# Mutating an antibody Fv against ThiS

The surface covered by this Fv combined a protruding, glycine-tipped tail, a partly hydrophobic helix and several arginines. It belonged to the thiamine biosynthesis protein ThiS from a Candidatus Rokubacteria bacterium.

Target: MRIKVNSREHEFPPGSSLARVVELVRETHKNDPVTRALIERTGFDHLTFIYNSRIVRPHEYESIELEDGDEIRWMRPYAGG

Starting Fv: VH: QVQLKQSGPGLVQPSQSLSITCTVSGFSLTDYSVHWVRQSPGKGLEWLGVILYFGISLYNTPFTSRLSINKDNSKSQVFFKMNSLQSNDTAIYYCARASQPLDDGFDYWGQGTLVTVSA VL: DILLTQSPVILSVSPGERVSFSCRASQSVDDFLHWYQQRTNGSPRLLIKYADTLASGIPSRFSGSGSGTDFTLSINSVESEDIADYYCQQDFLSPPTFGAGTKLELK

Structure prediction before any mutation:
Amino acid sequence: MRIKVNSREHEFPPGSSLARVVELVRETHKNDPVTRALIERTGFDHLTFIYNSRIVRPHEYESIELEDGDEIRWMRPYAGG
Amino acid sequence: QVQLKQSGPGLVQPSQSLSITCTVSGFSLTDYSVHWVRQSPGKGLEWLGVILYFGISLYNTPFTSRLSINKDNSKSQVFFKMNSLQSNDTAIYYCARASQPLDDGFDYWGQGTLVTVSA
Amino acid sequence: DILLTQSPVILSVSPGERVSFSCRASQSVDDFLHWYQQRTNGSPRLLIKYADTLASGIPSRFSGSGSGTDFTLSINSVESEDIADYYCQQDFLSPPTFGAGTKLELK
């Protein structure tokens, strides 16, 4: 199953949830200084995930089953809203 | 209309502190983070830090010991303070707004504050 | 820190010509690459966000392309108001970093 994450294609097993993408992004950035500082000060990395142009919340990560051609974006908490 | 207005230019003696106030209009500081970027002949454009919309400040590693960014949401003001300035801190200092969550980049910038640190 | 290398340092063109600016990252930044214009005595102005998306109010003669490490800004027909310095910036990894810029001038 082919999924785009910030315009790069990734392959995930069929039936994968959005949580698998969240895990991948968090692993990629675990040593990022801003990410580490946020976790140390707040207990959370404050990353925002966008599933097919919709902002999703942490409680949805496991319940969203990915489909071929889905697009995911992630963002740091540089802007609100 | 979105604007960021900075306090005027400064002449700073070595080892002294720099203070710049960025006054914003057309948006709320509870909705947008404000970044600080400086521009110098030696290092070009250099990111200094950010105050996030929810009130936490983060700094570029070289500046963590001498940079402080604070804000007053009700006055629409962001306060930049940097200590222990030396001649290589001479630059134009900018405040800049981050885009909305679905749009990134620094979409609006202050007019810049020229800071000269005497030799 | 991620290094962004812009080339060339100076572009000299005639009005109406197509011009392209190069930005190369020292490692992949996915599409977290933005372009700014800075006119003499002006502040930076956001042109392109996420490699290829025009910022609000930017003329359609500007376009961007690329992902990963190689990025291009293009102006399909240069106008005199386009005389400025152009910078790329990444925010894939912190700290955000900028290229050293490319100066656009008229022949």

All structures and binding outcomes here were computed, not measured. Numbering is sequential along each chain. Binder residues are marked heavy or light, and unmarked residues belong to ThiS. Each round mutated the template, the best design so far.

## Round 1

In CDR-L3, S became D at light position 94. Set against the starting template, predicted binding was superior.

The serine had hydrogen-bonded to D32 and the V34 backbone. Aspartate bonded to T35 and Y78 and formed a salt bridge with R76, probably outweighing repulsion from D32. This variant became the template.

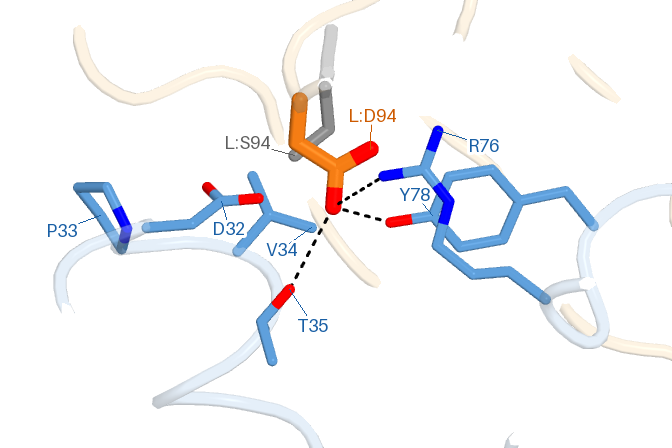
Light S (gray) to D (orange) at position 94, with target residues including D32, R76 and Y78 in blue. Each close-up shows one of several predicted models, with close polar atoms joined by dashes; the description keeps to bonds found in a majority of the models.

## Round 2

The mutations were S to L at heavy position 33, H to V at 35 and D to I at 103, with S to W at light position 28. They were predicted to leave a far poorer binder.

No reliable complex emerged. Heavy S33 and H35 had hydrogen-bonded to the tail's backbone, and light S28 to R8, so losing those polar groups may have mattered.

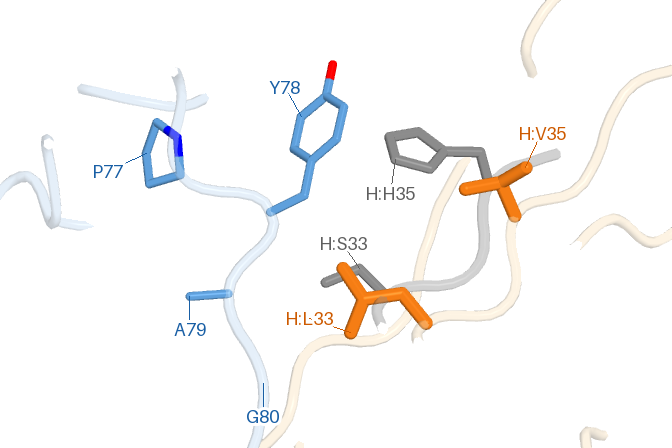
Heavy S to L at 33 and H to V at 35, beside P77 through G80.

## Round 3

I became S at heavy position 56, S became P at 57 and D became E at 104, while Y became R at light position 50. Together they made modelled binding far worse.

The Fv could not be placed confidently. In CDR-H2, heavy I56 had rested against R41 and T42, and the heavy S57 backbone had bonded to R41, an arrangement proline might distort.

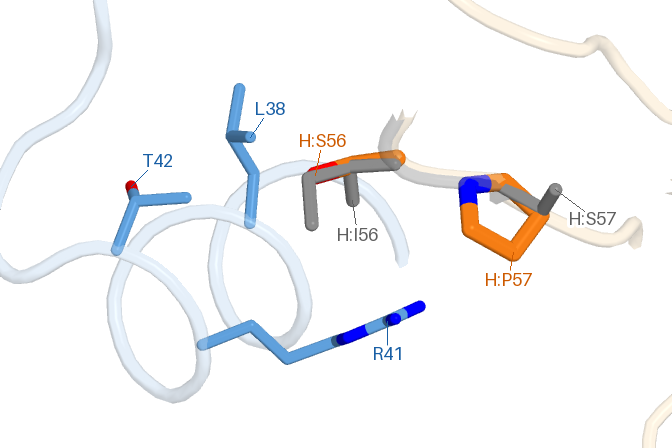
Heavy I to S at 56 and S to P at 57, overlaid on the template's pose near R41 and T42.

## Round 4

This round combined Y to I at heavy position 53, L to F at 58 and D to S at 104 with L to Y at light position 93. The predicted change in binding was a large decrease.

Heavy Y53 had covered the tail's tip, heavy L58 the helix and light L93 H29. Without a dependable structure, the cause remained unclear.

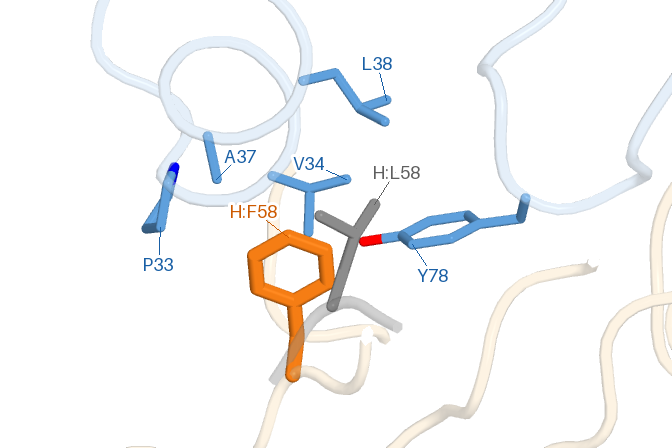
Heavy L to F at 58, beside V34, A37 and L38.

## Round 5

In CDR-H3, A became F at heavy position 98. Predicted binding was about the same as the template's.

The ring kept alanine's contact with A79 and added Y78, but heavy L52 and light D94 stopped packing against Y78, suggesting an even trade. The template stayed.

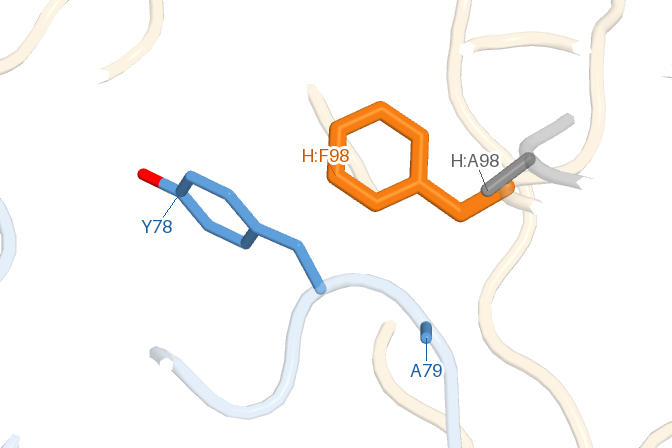
Heavy A to F at 98, beside Y78 and A79.

## Round 6

S to G at heavy position 99 was predicted to leave a poorer binder.

Serine had made no lasting contact, whereas glycine formed a backbone hydrogen bond with G80. However, heavy S33 rearranged its bonds to the tail and lost its packing against Y78, which may have cost more.

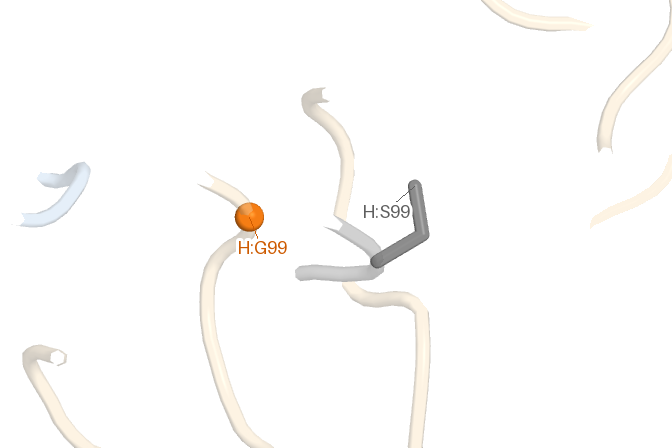
Heavy S to G at 99.

## Round 7

D to W at heavy position 31 and L to V at 102 accompanied D to F at light position 31 and F to G at 32. The Fv was predicted to bind far worse.

Light position 31 lost its R73 salt bridge and S7 hydrogen bond, which phenylalanine cannot supply. The smaller residues also gave up packing: light 32 against N6 and W74, and heavy 102 against I55.

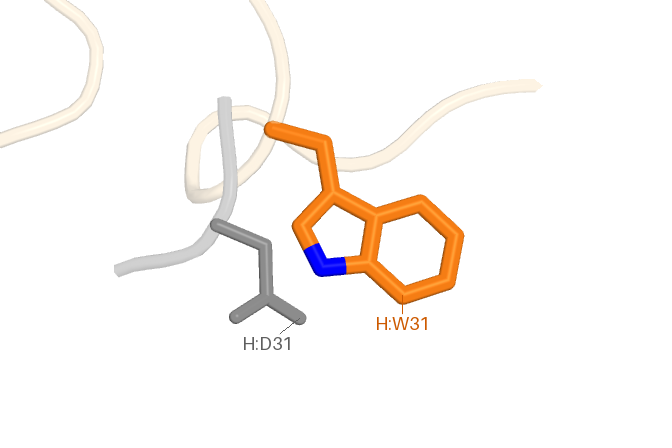
Heavy D to W at 31.

## Round 8

S became G at heavy position 33 and A became P at 98, while S became T at light position 28 and D became G at 91. Computed binding fell sharply.

The binding geometry was unresolved. Heavy S33 and A98 had both held the tail, and glycine and proline may have reshaped its seat.

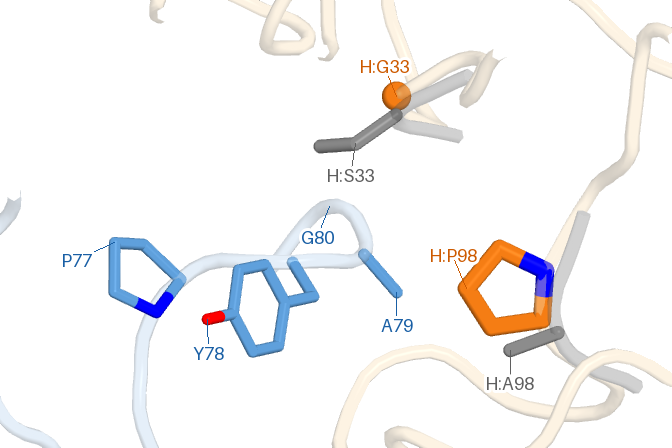
Heavy S to G at 33 and A to P at 98, beside P77 through G80.

## Round 9

Y to R at heavy position 59 and P to V at 101 joined D to G at light position 91 and D to L at 94. Against the template, predicted binding was far inferior.

No trustworthy complex resulted. Heavy P101 had touched G80 and G81, and leucine could not have reproduced light D94's salt bridge with R76.

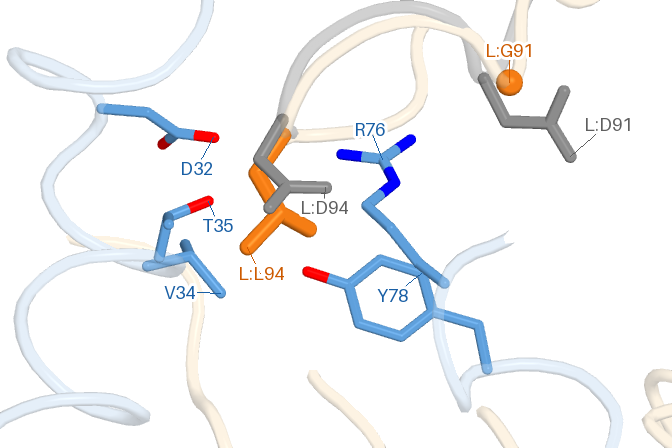
Light D to G at 91 and D to L at 94, overlaid on the template's pose near D32, R76 and Y78.

## Round 10

On its own, D to I at light position 94 was predicted to leave a much poorer binder.

The Fv's placement became uncertain. Serine and aspartate had both offered side-chain hydrogen bonds here, so the site between D32 and R76 probably needed a polar residue.

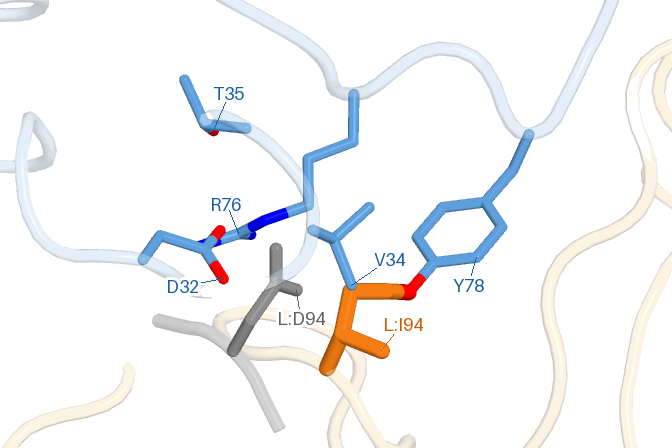
Light D to I at 94, among D32, T35, R76 and Y78.

## Round 11

In CDR-H2, F to H at heavy position 54 made modelled binding far worse.

Phenylalanine had leaned on H46, and the variant had no reliable pose. A smaller, more polar ring presumably suited this patch near L38 and P77 poorly.

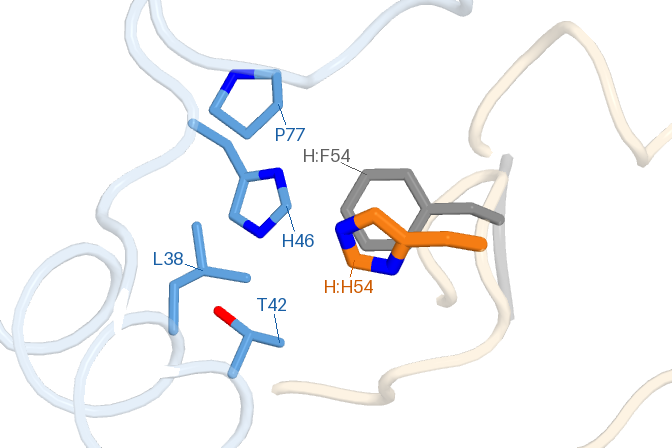
Heavy F to H at 54, beside L38, H46 and P77.

## Round 12

I to F at heavy position 56 came with D to V at light position 30, Y to I at 50 and F to V at 92. The predicted change was a steep drop in binding.

The complex was too uncertain to interpret. Light D30's salt bridge with R8 and light F92's packing against T28 and W74 were plausible losses.

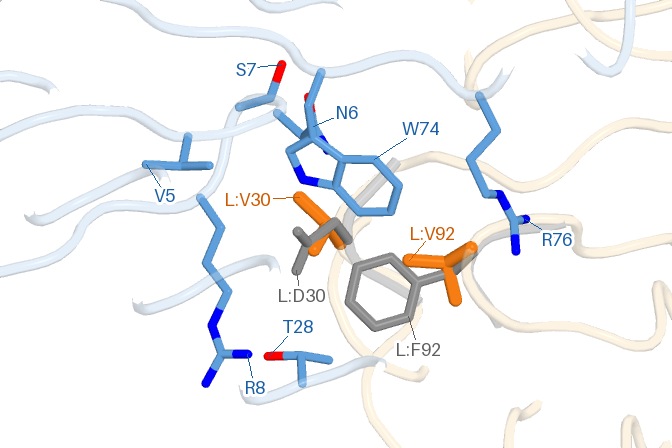
Light D to V at 30 and F to V at 92, overlaid on the template's pose near R8, T28 and W74.

## Round 13

S became A at heavy position 57 and A became F at 98, while D reverted to S at light position 94 and P became I at 96. Predicted binding surpassed the template's.

Light I96 reached Y78, where proline had made no steady contact, and heavy F98 met the same residue. Light S94 gave up the salt bridge but hydrogen-bonded to D32 and Y78 without charge repulsion. Heavy A57 kept the backbone bond to R41. Since heavy F98 alone had been neutral, the gain probably depended on its companions. All four entered the template.

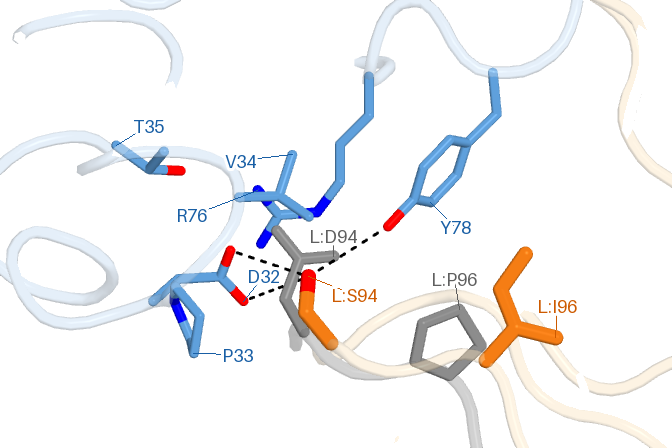
Light D to S at 94 and P to I at 96, near D32, R76 and Y78.

## Round 14

S to G at heavy position 99, repeated on the new template, was predicted to give a weaker binder.

Glycine again gained a backbone bond to G80, while heavy S33 lost its bond to P77 and altered its hold on A79. Added flexibility may have shifted the tail both times.

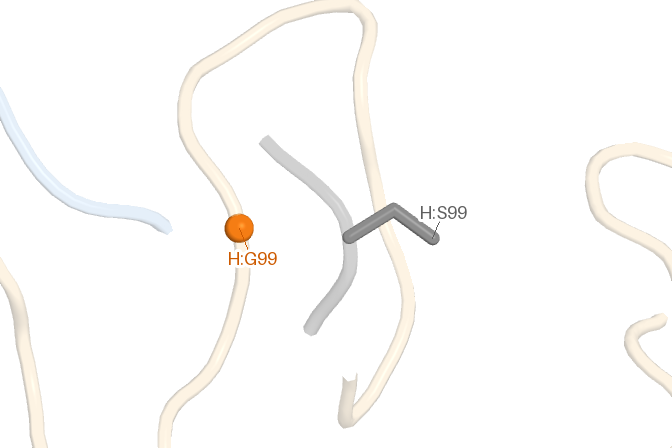
Heavy S to G at 99.

## Round 15

The mutations were L to F at heavy position 58, P to I at 101 and L to F at 102, with L to S at light position 93. The Fv was predicted to bind better.

Heavy F58 added A37 to its V34 and L38 contacts, and heavy F102 added M75 to T48 and I55. Heavy I101 still touched G80 and G81 but lost a backbone bond, while light 93 remained peripheral. Broader hydrophobic packing was a likely explanation, though no mutation was isolated. All four were carried forward.

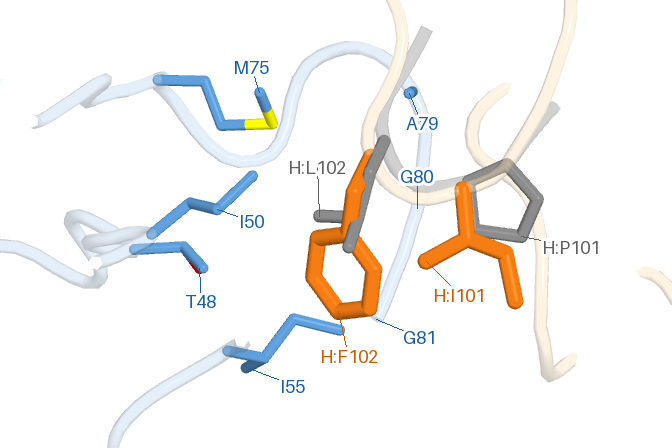
Heavy P to I at 101 and L to F at 102, near T48, I55, M75 and G80.

## Round 16

On the heavy chain, Y became I at position 53, F became A at 98, F became P at 102 and F became I at 106. Computed binding decreased greatly.

Heavy 53 lost the terminal glycines, heavy 98 lost A79, and heavy 102 only grazed the strands. Heavy 106 had no stable target contact either way. The smaller side chains apparently left the interface underfilled.

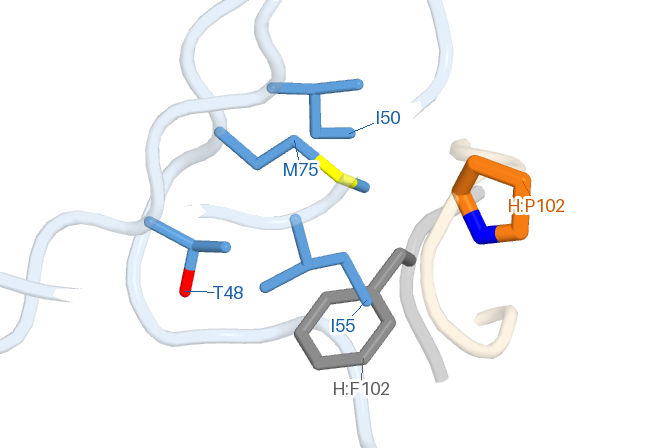
Heavy F to P at 102, beside T48, I55 and M75.

## Round 17

The heavy chain received Y to F at position 53, Q to H at 100, I to L at 101 and F to D at 102. Set against the template, predicted binding was inferior.

Heavy F53 preserved the glycine contacts and heavy 100 stayed marginal. Heavy L101 left G80 and G81, however, and heavy D102 lost T48, I55 and M75, a largely nonpolar patch unlikely to welcome a charge.

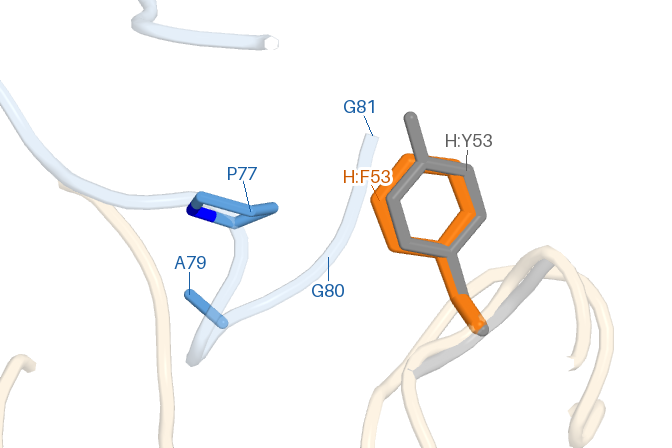
Heavy Y to F at 53, beside G80 and G81.

## Round 18

Y to N at heavy position 32 accompanied S to G at light position 28, D to N at 31 and Y to I at 50. They were predicted to leave a far poorer binder.

Heavy 32 remained peripheral, but light 28 lost its bond to R8. R73 lost both light D31's charge and light Y50's packing, and a new salt bridge from light D91 to R76 evidently did not compensate.

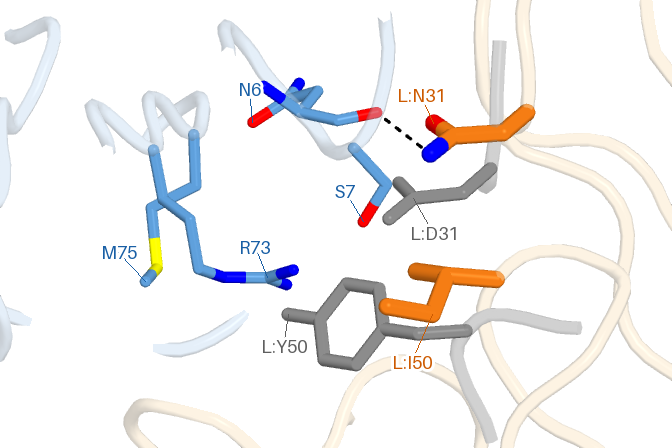
Light D to N at 31 and Y to I at 50, near N6, S7 and R73.

## What ThiS asked of a binder

The best design came from round 15 and was predicted to bind far better than the start. It carried heavy A57, F58, F98, I101 and F102, with light S93 and I96.

Final Fv: VH: QVQLKQSGPGLVQPSQSLSITCTVSGFSLTDYSVHWVRQSPGKGLEWLGVILYFGIAFYNTPFTSRLSINKDNSKSQVFFKMNSLQSNDTAIYYCARFSQIFDDGFDYWGQGTLVTVSA VL: DILLTQSPVILSVSPGERVSFSCRASQSVDDFLHWYQQRTNGSPRLLIKYADTLASGIPSRFSGSGSGTDFTLSINSVESEDIADYYCQQDFSSPITFGAGTKLELK

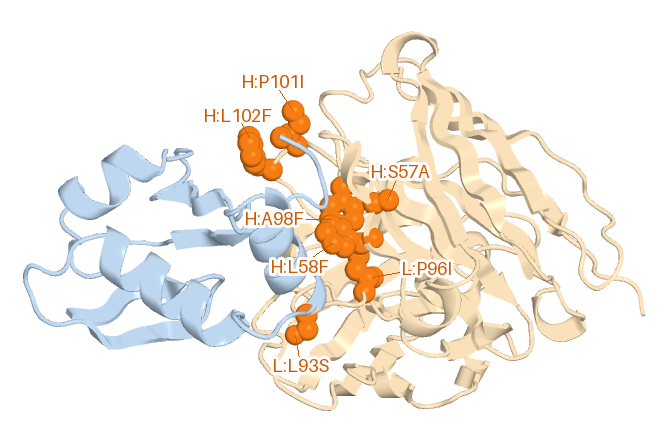
The final complex, with ThiS pale blue, the Fv pale orange and side chains differing from the start as orange spheres.

The predictions favored enclosing the tail: hydrogen bonds from heavy S33 and H35 to its backbone, hydrophobic heavy F98 and light I96 around Y78, and heavy Y53 and I101 against the glycines. They also favored phenylalanines at heavy 54 and 58 by the helix and at heavy 102 on the strands. The preferred light chain paired acidic D30 and D31 with the target's R8 and R73, and kept aromatic rings at positions 32, 50 and 92.

The clearest things to avoid, each modelled singly, were hydrophobic isoleucine in place of a small polar residue at light 94, histidine at heavy 54 and glycine at heavy 99. Combinations that stripped away aromatic packing or the CDR-L1 salt bridges were also predicted to bind much worse.